Mutations in a minibinder against a GIY-YIG nuclease family protein

The target was a GIY-YIG nuclease family protein from the Bacteroidota/Chlorobiota group.

Target sequence: MQKYFVYILQSDRGRHYIGQTSDLERRITEHNTPHNGFTGTTEKWEIQDYIEMPNRHEAMVLEHHLKKLKNWRKALKYLKELKMKK

Starting binder sequence: SGEEISEEELRGLMRDVERYVEEGDYARAQRTLRRLLRLVEEAEQVSRLASMIGRLAARDPEFARAVDELFREYYNQ

The two are predicted to dock like this:
């Protein structure tokens, strides 16, 4: 059964990234691999939080909402609230 | 955002999406979803919307495609 994740990354420079993926480990590796545009910058990304979603479309809705907040602290709080439901 | 959605309006728009999907009016379903995605902000409301979308998309491939098209606009430009 295919799994879907919505995640928030934090870099060692204090930046944040919100995304959705079916393979969290691969996606994090991609963020930390020097491809296209990483030359001259060495940011290290790690997972700050994530949640597994039951299907792709629910993950898409959540990712959209988190990005719409335009505030990583609000996005983290939101994710935390969702995870505290049961 | 300066717009807030009432619980009554939220329920009405969600019922509209379900009705449009049942009728095969995916264009109206998509437009109504776009409005809902803009208006909902509370975690519980977003969860209810996400659940409805997931449920409908699981049983209606045309709706699933309409949802995919809608989100493509937000992420691939």

All structures and outcomes described here were predicted by a model, and none was measured in an experiment.

1. The first mutant of the binder was R38D+A57Y. Arg38 had formed a backbone hydrogen bond with target Lys68, and Ala57 had rested against target His57. The modelled interface deteriorated sharply, and the starting design remained the running best. No reliable binding geometry emerged. Tyrosine may have been too large for the space beside His57, although the charge reversal could also have mattered.

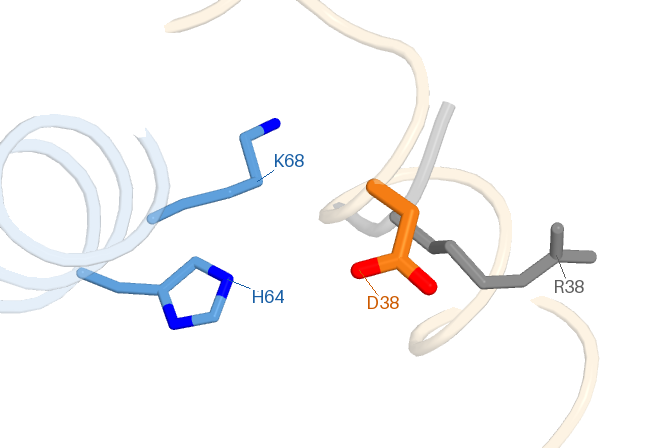
R38D beside target His64 and Lys68, with the old side chain in gray, the new one in orange and target residues in blue. Here and below, any dashes link polar atoms that lie close in one sampled model; the text goes by what most predictions agree on, which may be fewer bonds.

2. R38E+A43M changed the same arginine along with Ala43, which lay against target Tyr78. The pair was predicted to be helpful and became the running best. Glu38 only grazed target Lys68, but Met43 reached across target Tyr78, Glu81, Leu82 and Lys85. Its long, flexible, nonpolar side chain probably buried surface that alanine could not reach.

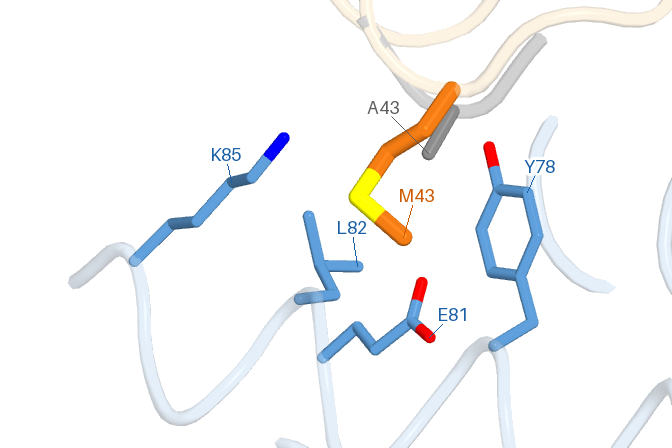
A43M with target Tyr78, Glu81, Leu82 and Lys85.

3. In L37R+A64L, the original leucine had contacted target His64 and made a backbone hydrogen bond to Lys68, while binder Ala64 had brushed target His57. By the model, this mutant was far less likely to bind. Its placement was uncertain, but exchanging an interfacial leucine for a charged residue near a target lysine was a plausible cause.

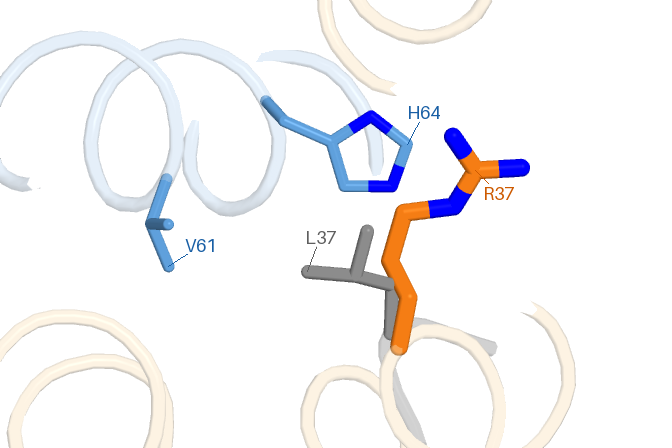
L37R, laid onto the earlier design's pose, with target Val61 and His64.

4. E38D+G54A altered two light contacts, those of Glu38 with target Lys68 and of Gly54 with target Asn55 and Glu58. The modelled interface improved, and both mutations were carried forward. Asp38 restored the backbone hydrogen bond to Lys68 and Ala54 settled against Glu58, although binder Ile53 lost its packing with target Val61. Alanine may also have steadied helix 3, since it favors a helix more than glycine does.

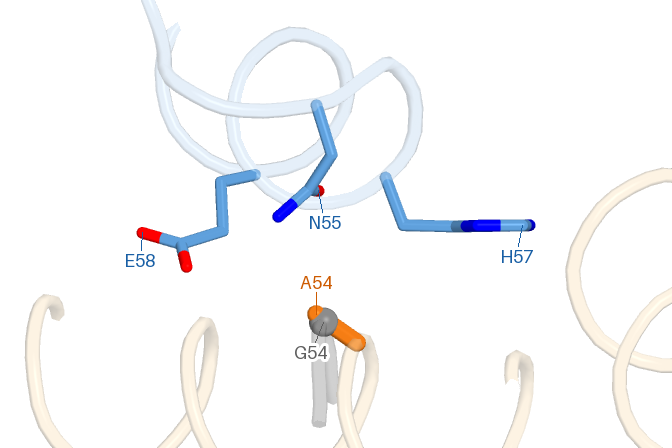
G54A with target Asn55, His57 and Glu58.

5. L39N+A50L replaced Leu39, at the fringe of target Lys68, and Ala50, which sat against target Glu58 and Val61. The combination was predicted to be very harmful, and no dependable complex was found. Where a methyl group already reached the target, leucine may have forced the helices apart.

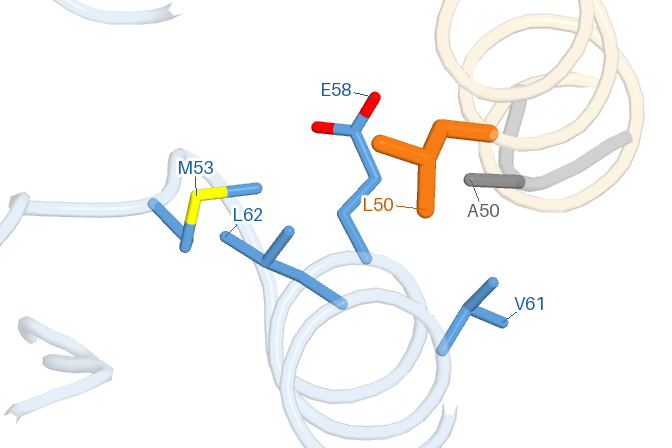
A50L with target Met53, Glu58, Val61 and Leu62.

6. L39E+A57L changed Leu39 again, together with the alanine facing target His57. Binding became much less likely, by the model, which could not settle on an arrangement. Leucine and tyrosine at position 57 had now both accompanied large losses, suggesting limited room, although neither was tested alone.

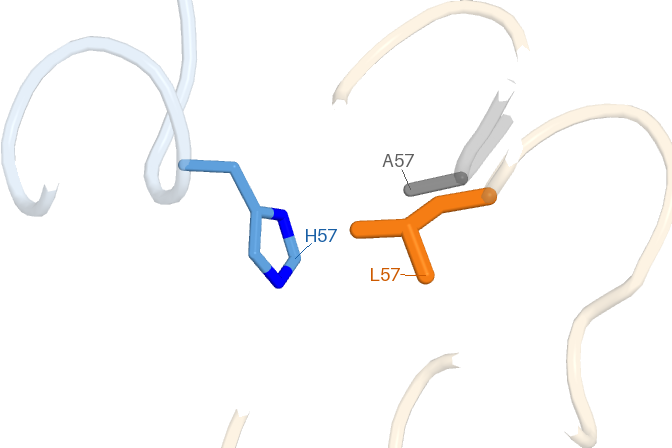
A57L with target His57.

7. E41V+A54K combined a mutation at loop residue Glu41, then in slight contact with target His65, with one at Ala54, which adjoined target Glu58. A large deterioration of the modelled interface followed, leaving the binder without a well-defined position. Lysine can pair with glutamate, but its length may have been hard to accommodate so close to the target.

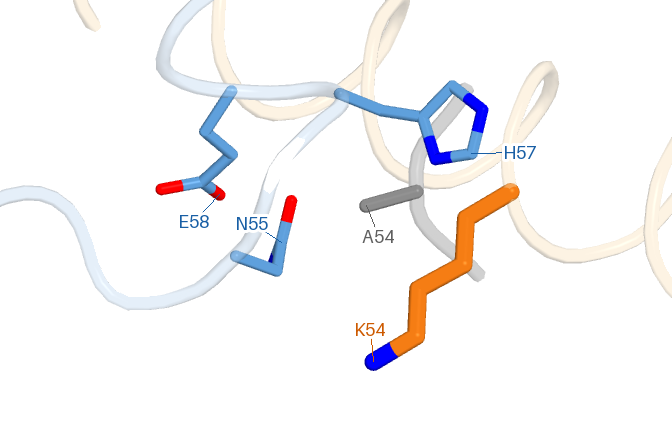
A54K with target Asn55, His57 and Glu58.

8. E41P+A50W replaced the same loop glutamate and the alanine lying against target Glu58 and Val61. This mutant was far less likely to bind, by the model, and its contacts could not be assigned reliably. Tryptophan, like leucine, probably overfilled position 50, while proline may have restricted the loop.

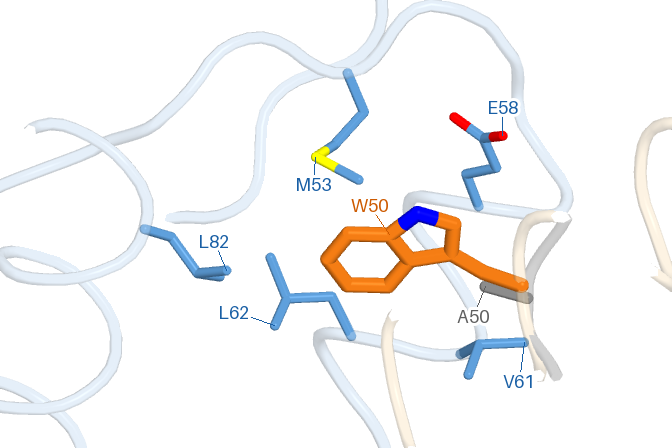
A50W with target Met53, Glu58, Val61, Leu62 and Leu82.

9. S51H+F71N changed Ser51, which skimmed target Glu58, and Phe71 of helix 4, whose ring spanned target Met60, Val61 and His64. The modelled interface deteriorated greatly. His51 remained peripheral, and Asn71 retained only Met60, which binder Val67 now also contacted. The likely cost was the loss of a broad nonpolar surface over Val61 and His64.

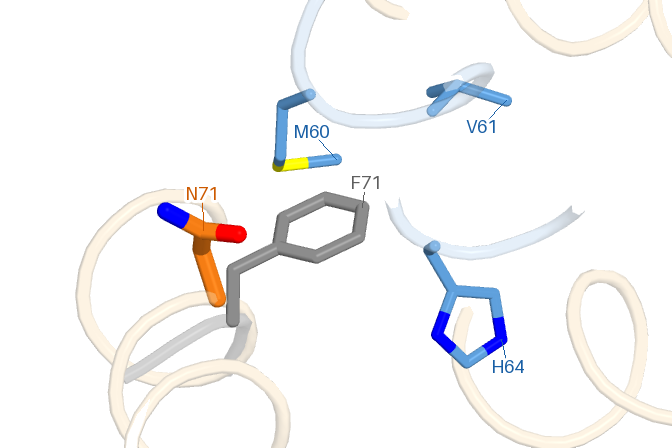
F71N with target Met60, Val61 and His64.

10. D38E+F71R lengthened Asp38, a backbone hydrogen-bond partner of target Lys68, and again replaced the ring over target Met60, Val61 and His64. These mutations were predicted to be strongly harmful. No trustworthy complex resulted, perhaps because arginine brought a charge to a largely nonpolar patch.

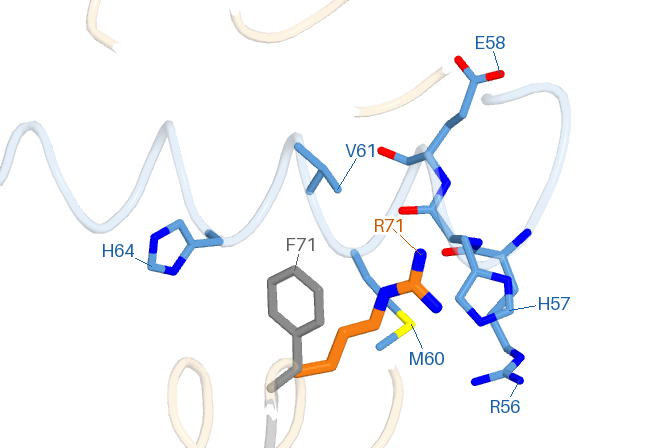
F71R, laid onto the earlier design's pose, with target Arg56, His57, Glu58, Met60, Val61 and His64.

11. In M43F+A54R, the methionine had covered target Tyr78, Glu81, Leu82 and Lys85, and the alanine had met target Glu58. The model made this mutant much less likely to bind. Phe43 kept the same partners, whereas Arg54 turned to target Asn55 and His57, and binder Ala57 lost its packing against that histidine. The rearrangement pointed to crowding by arginine, without excluding a cost from phenylalanine.

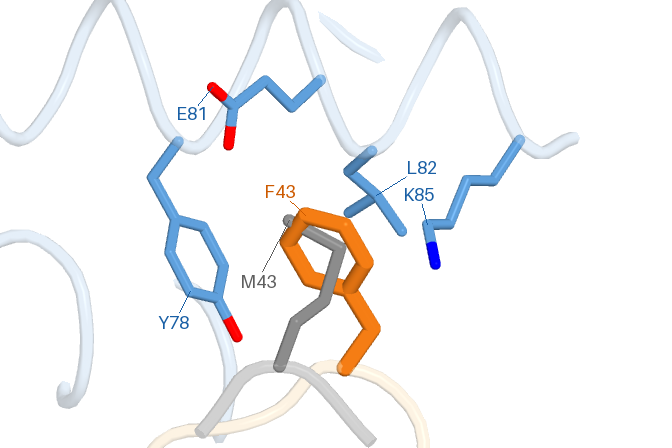
M43F with target Tyr78, Glu81, Leu82 and Lys85.

12. S51R+Y74L replaced the serine near target Glu58 and Tyr74, which leaned on target His64. The mutant was more likely to bind, by the model, and became the running best. Arg51 still only brushed Glu58 and Leu74 stayed against His64, so the contacts did not explain the gain. Both new residues favor helices more than their predecessors, which may have contributed.

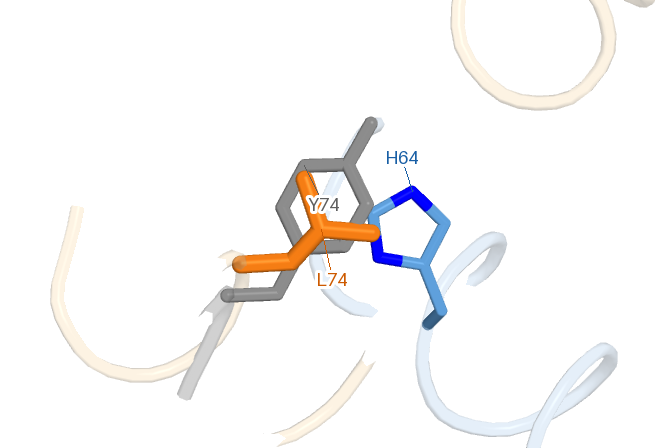
Y74L with target His64.

13. D38E+A64E changed the aspartate bonded to target Lys68 and the helix 4 alanine at the edge of target His57. The pair was predicted to be harmless but brought no clear gain, and it was not kept. Glu38 preserved the backbone hydrogen bond. Glu64 formed a salt bridge with target Arg56 and pressed against His57, while binder Val67 lost its packing there. That loss, or the cost of stripping water from the charges, may have offset the new bridge.

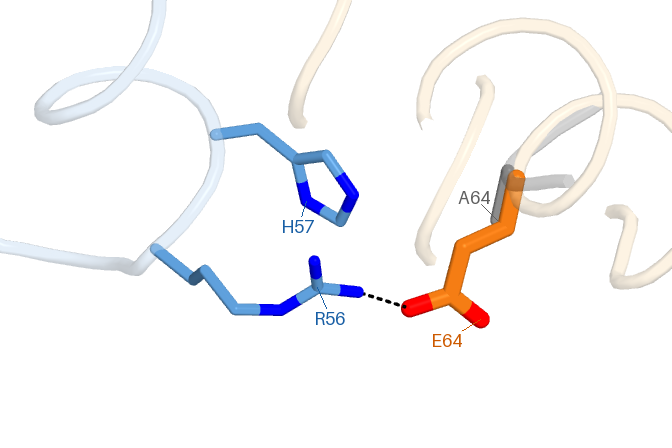
A64E with target Arg56 and His57.

14. R51P+F71L removed the arginine grazing target Glu58 and the ring covering target Met60, Val61 and His64. The modelled interface deteriorated severely. Pro51 lay against Glu58 and binder Asp68 gained a hydrogen bond to target His57, but Leu71 held only Met60. Nonpolar character alone seemed insufficient at position 71, although proline could also have disrupted helix 3.

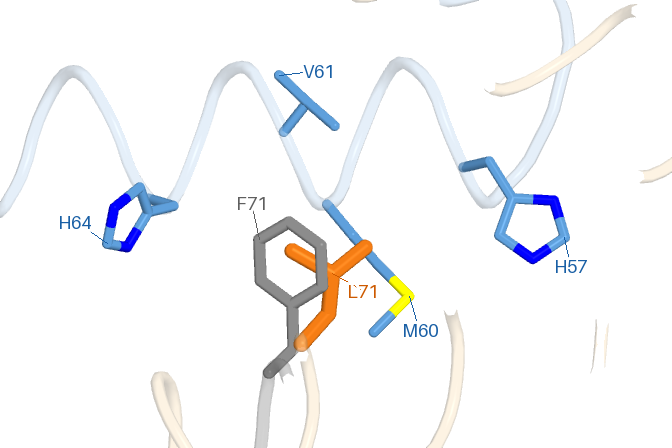
F71L with target His57, Met60, Val61 and His64.

15. D38S+A54L replaced Asp38, with its backbone bond to target Lys68, and Ala54, by then in only light contact with target Asn55, His57 and Glu58. The predicted effect was very harmful, and the binder could not be placed with confidence. Leucine carries no charge, so size became the likelier problem shared by the larger residues at position 54.

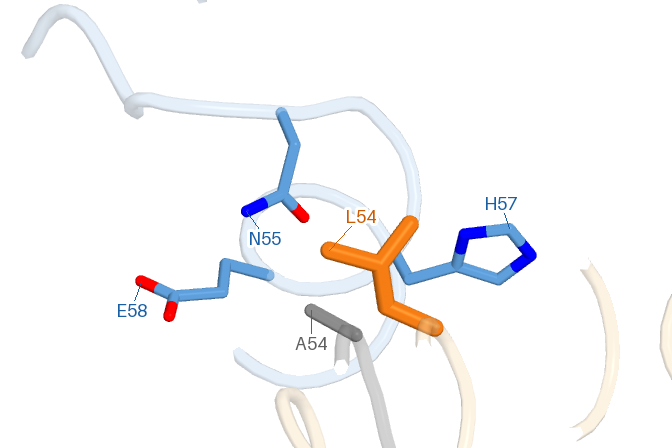
A54L with target Asn55, His57 and Glu58.

16. A54Q+F71S changed that same alanine and the phenylalanine on target Met60, Val61 and His64. By the model, binding was far less likely. Gln54 contacted target Asn55 and hydrogen-bonded to His57, and binder Asp38 gained a hydrogen bond to His64, but Ser71 reached only Met60. The added polar contacts apparently could not make up for the missing ring, the bulk at position 54, or both.

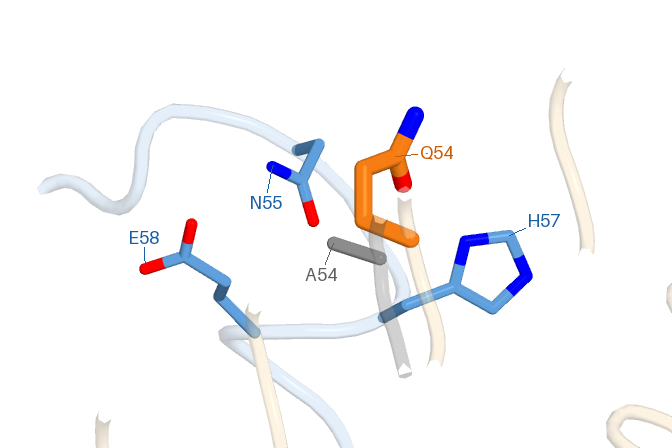
A54Q with target Asn55, His57 and Glu58.

17. V46M+S47P altered neighbors in helix 3, where Val46 had rested on target His65 and Ser47 had just reached target Leu82. The modelled interface deteriorated, though less than in the earlier losses. Met46 spread over target Val61, Leu62, His65 and Tyr78, while Pro47 grazed Tyr78 and Leu82. Binder Ala54 also packed against target Glu58, and binder Asp68 hydrogen-bonded to target His57. These added contacts did not explain the loss, but proline, which lacks a backbone amide hydrogen, may have destabilized the helix.

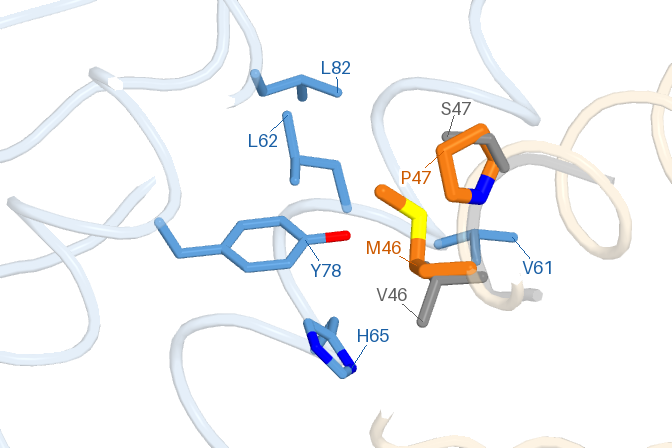
V46M+S47P with target Val61, Leu62, His65, Tyr78 and Leu82.

The best design overall was mutant 12, which differed from the start by R38D+A43M+S51R+G54A+Y74L. Its interface was modelled with confidence, and it was predicted to be far more likely to bind than the starting design.

Final binder sequence: SGEEISEEELRGLMRDVERYVEEGDYARAQRTLRRLLDLVEEMEQVSRLARMIARLAARDPEFARAVDELFRELYNQ

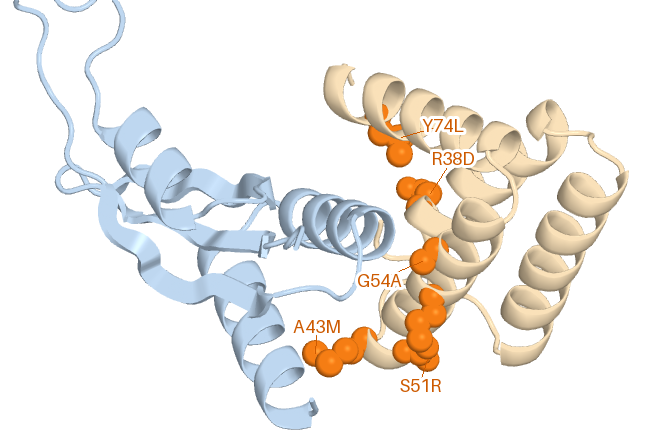
The final complex, with the target in pale blue, the binder in pale orange and side chains that differ from the start as orange spheres.

The predictions favored a binder with phenylalanine at position 71, spanning target Met60, Val61 and His64, and methionine at 43, extending over target Tyr78, Glu81, Leu82 and Lys85. Binder Leu37 and Leu74 added nonpolar contact with target His64. Around these, binder residues 37, 38 and 40 held target Lys68 through backbone hydrogen bonds, with either aspartate or glutamate accepted at 38. Salt bridges joined binder Glu41 to target Lys68 and binder Asp68 to target Arg56. Alanine was favored at binder positions 50, 54 and 57, where helix 3 ran close to target His57, Glu58 and Val61.

Because mutations came in pairs, these preferences remained inferences, best supported where different replacements agreed. The predictions argued against enlarging those alanines, replacing Phe71 with a smaller or charged residue, putting arginine at 37, or placing proline within helix 3. Extra contacts did not suffice on their own, and the model appeared to favor a close fit between intact helices.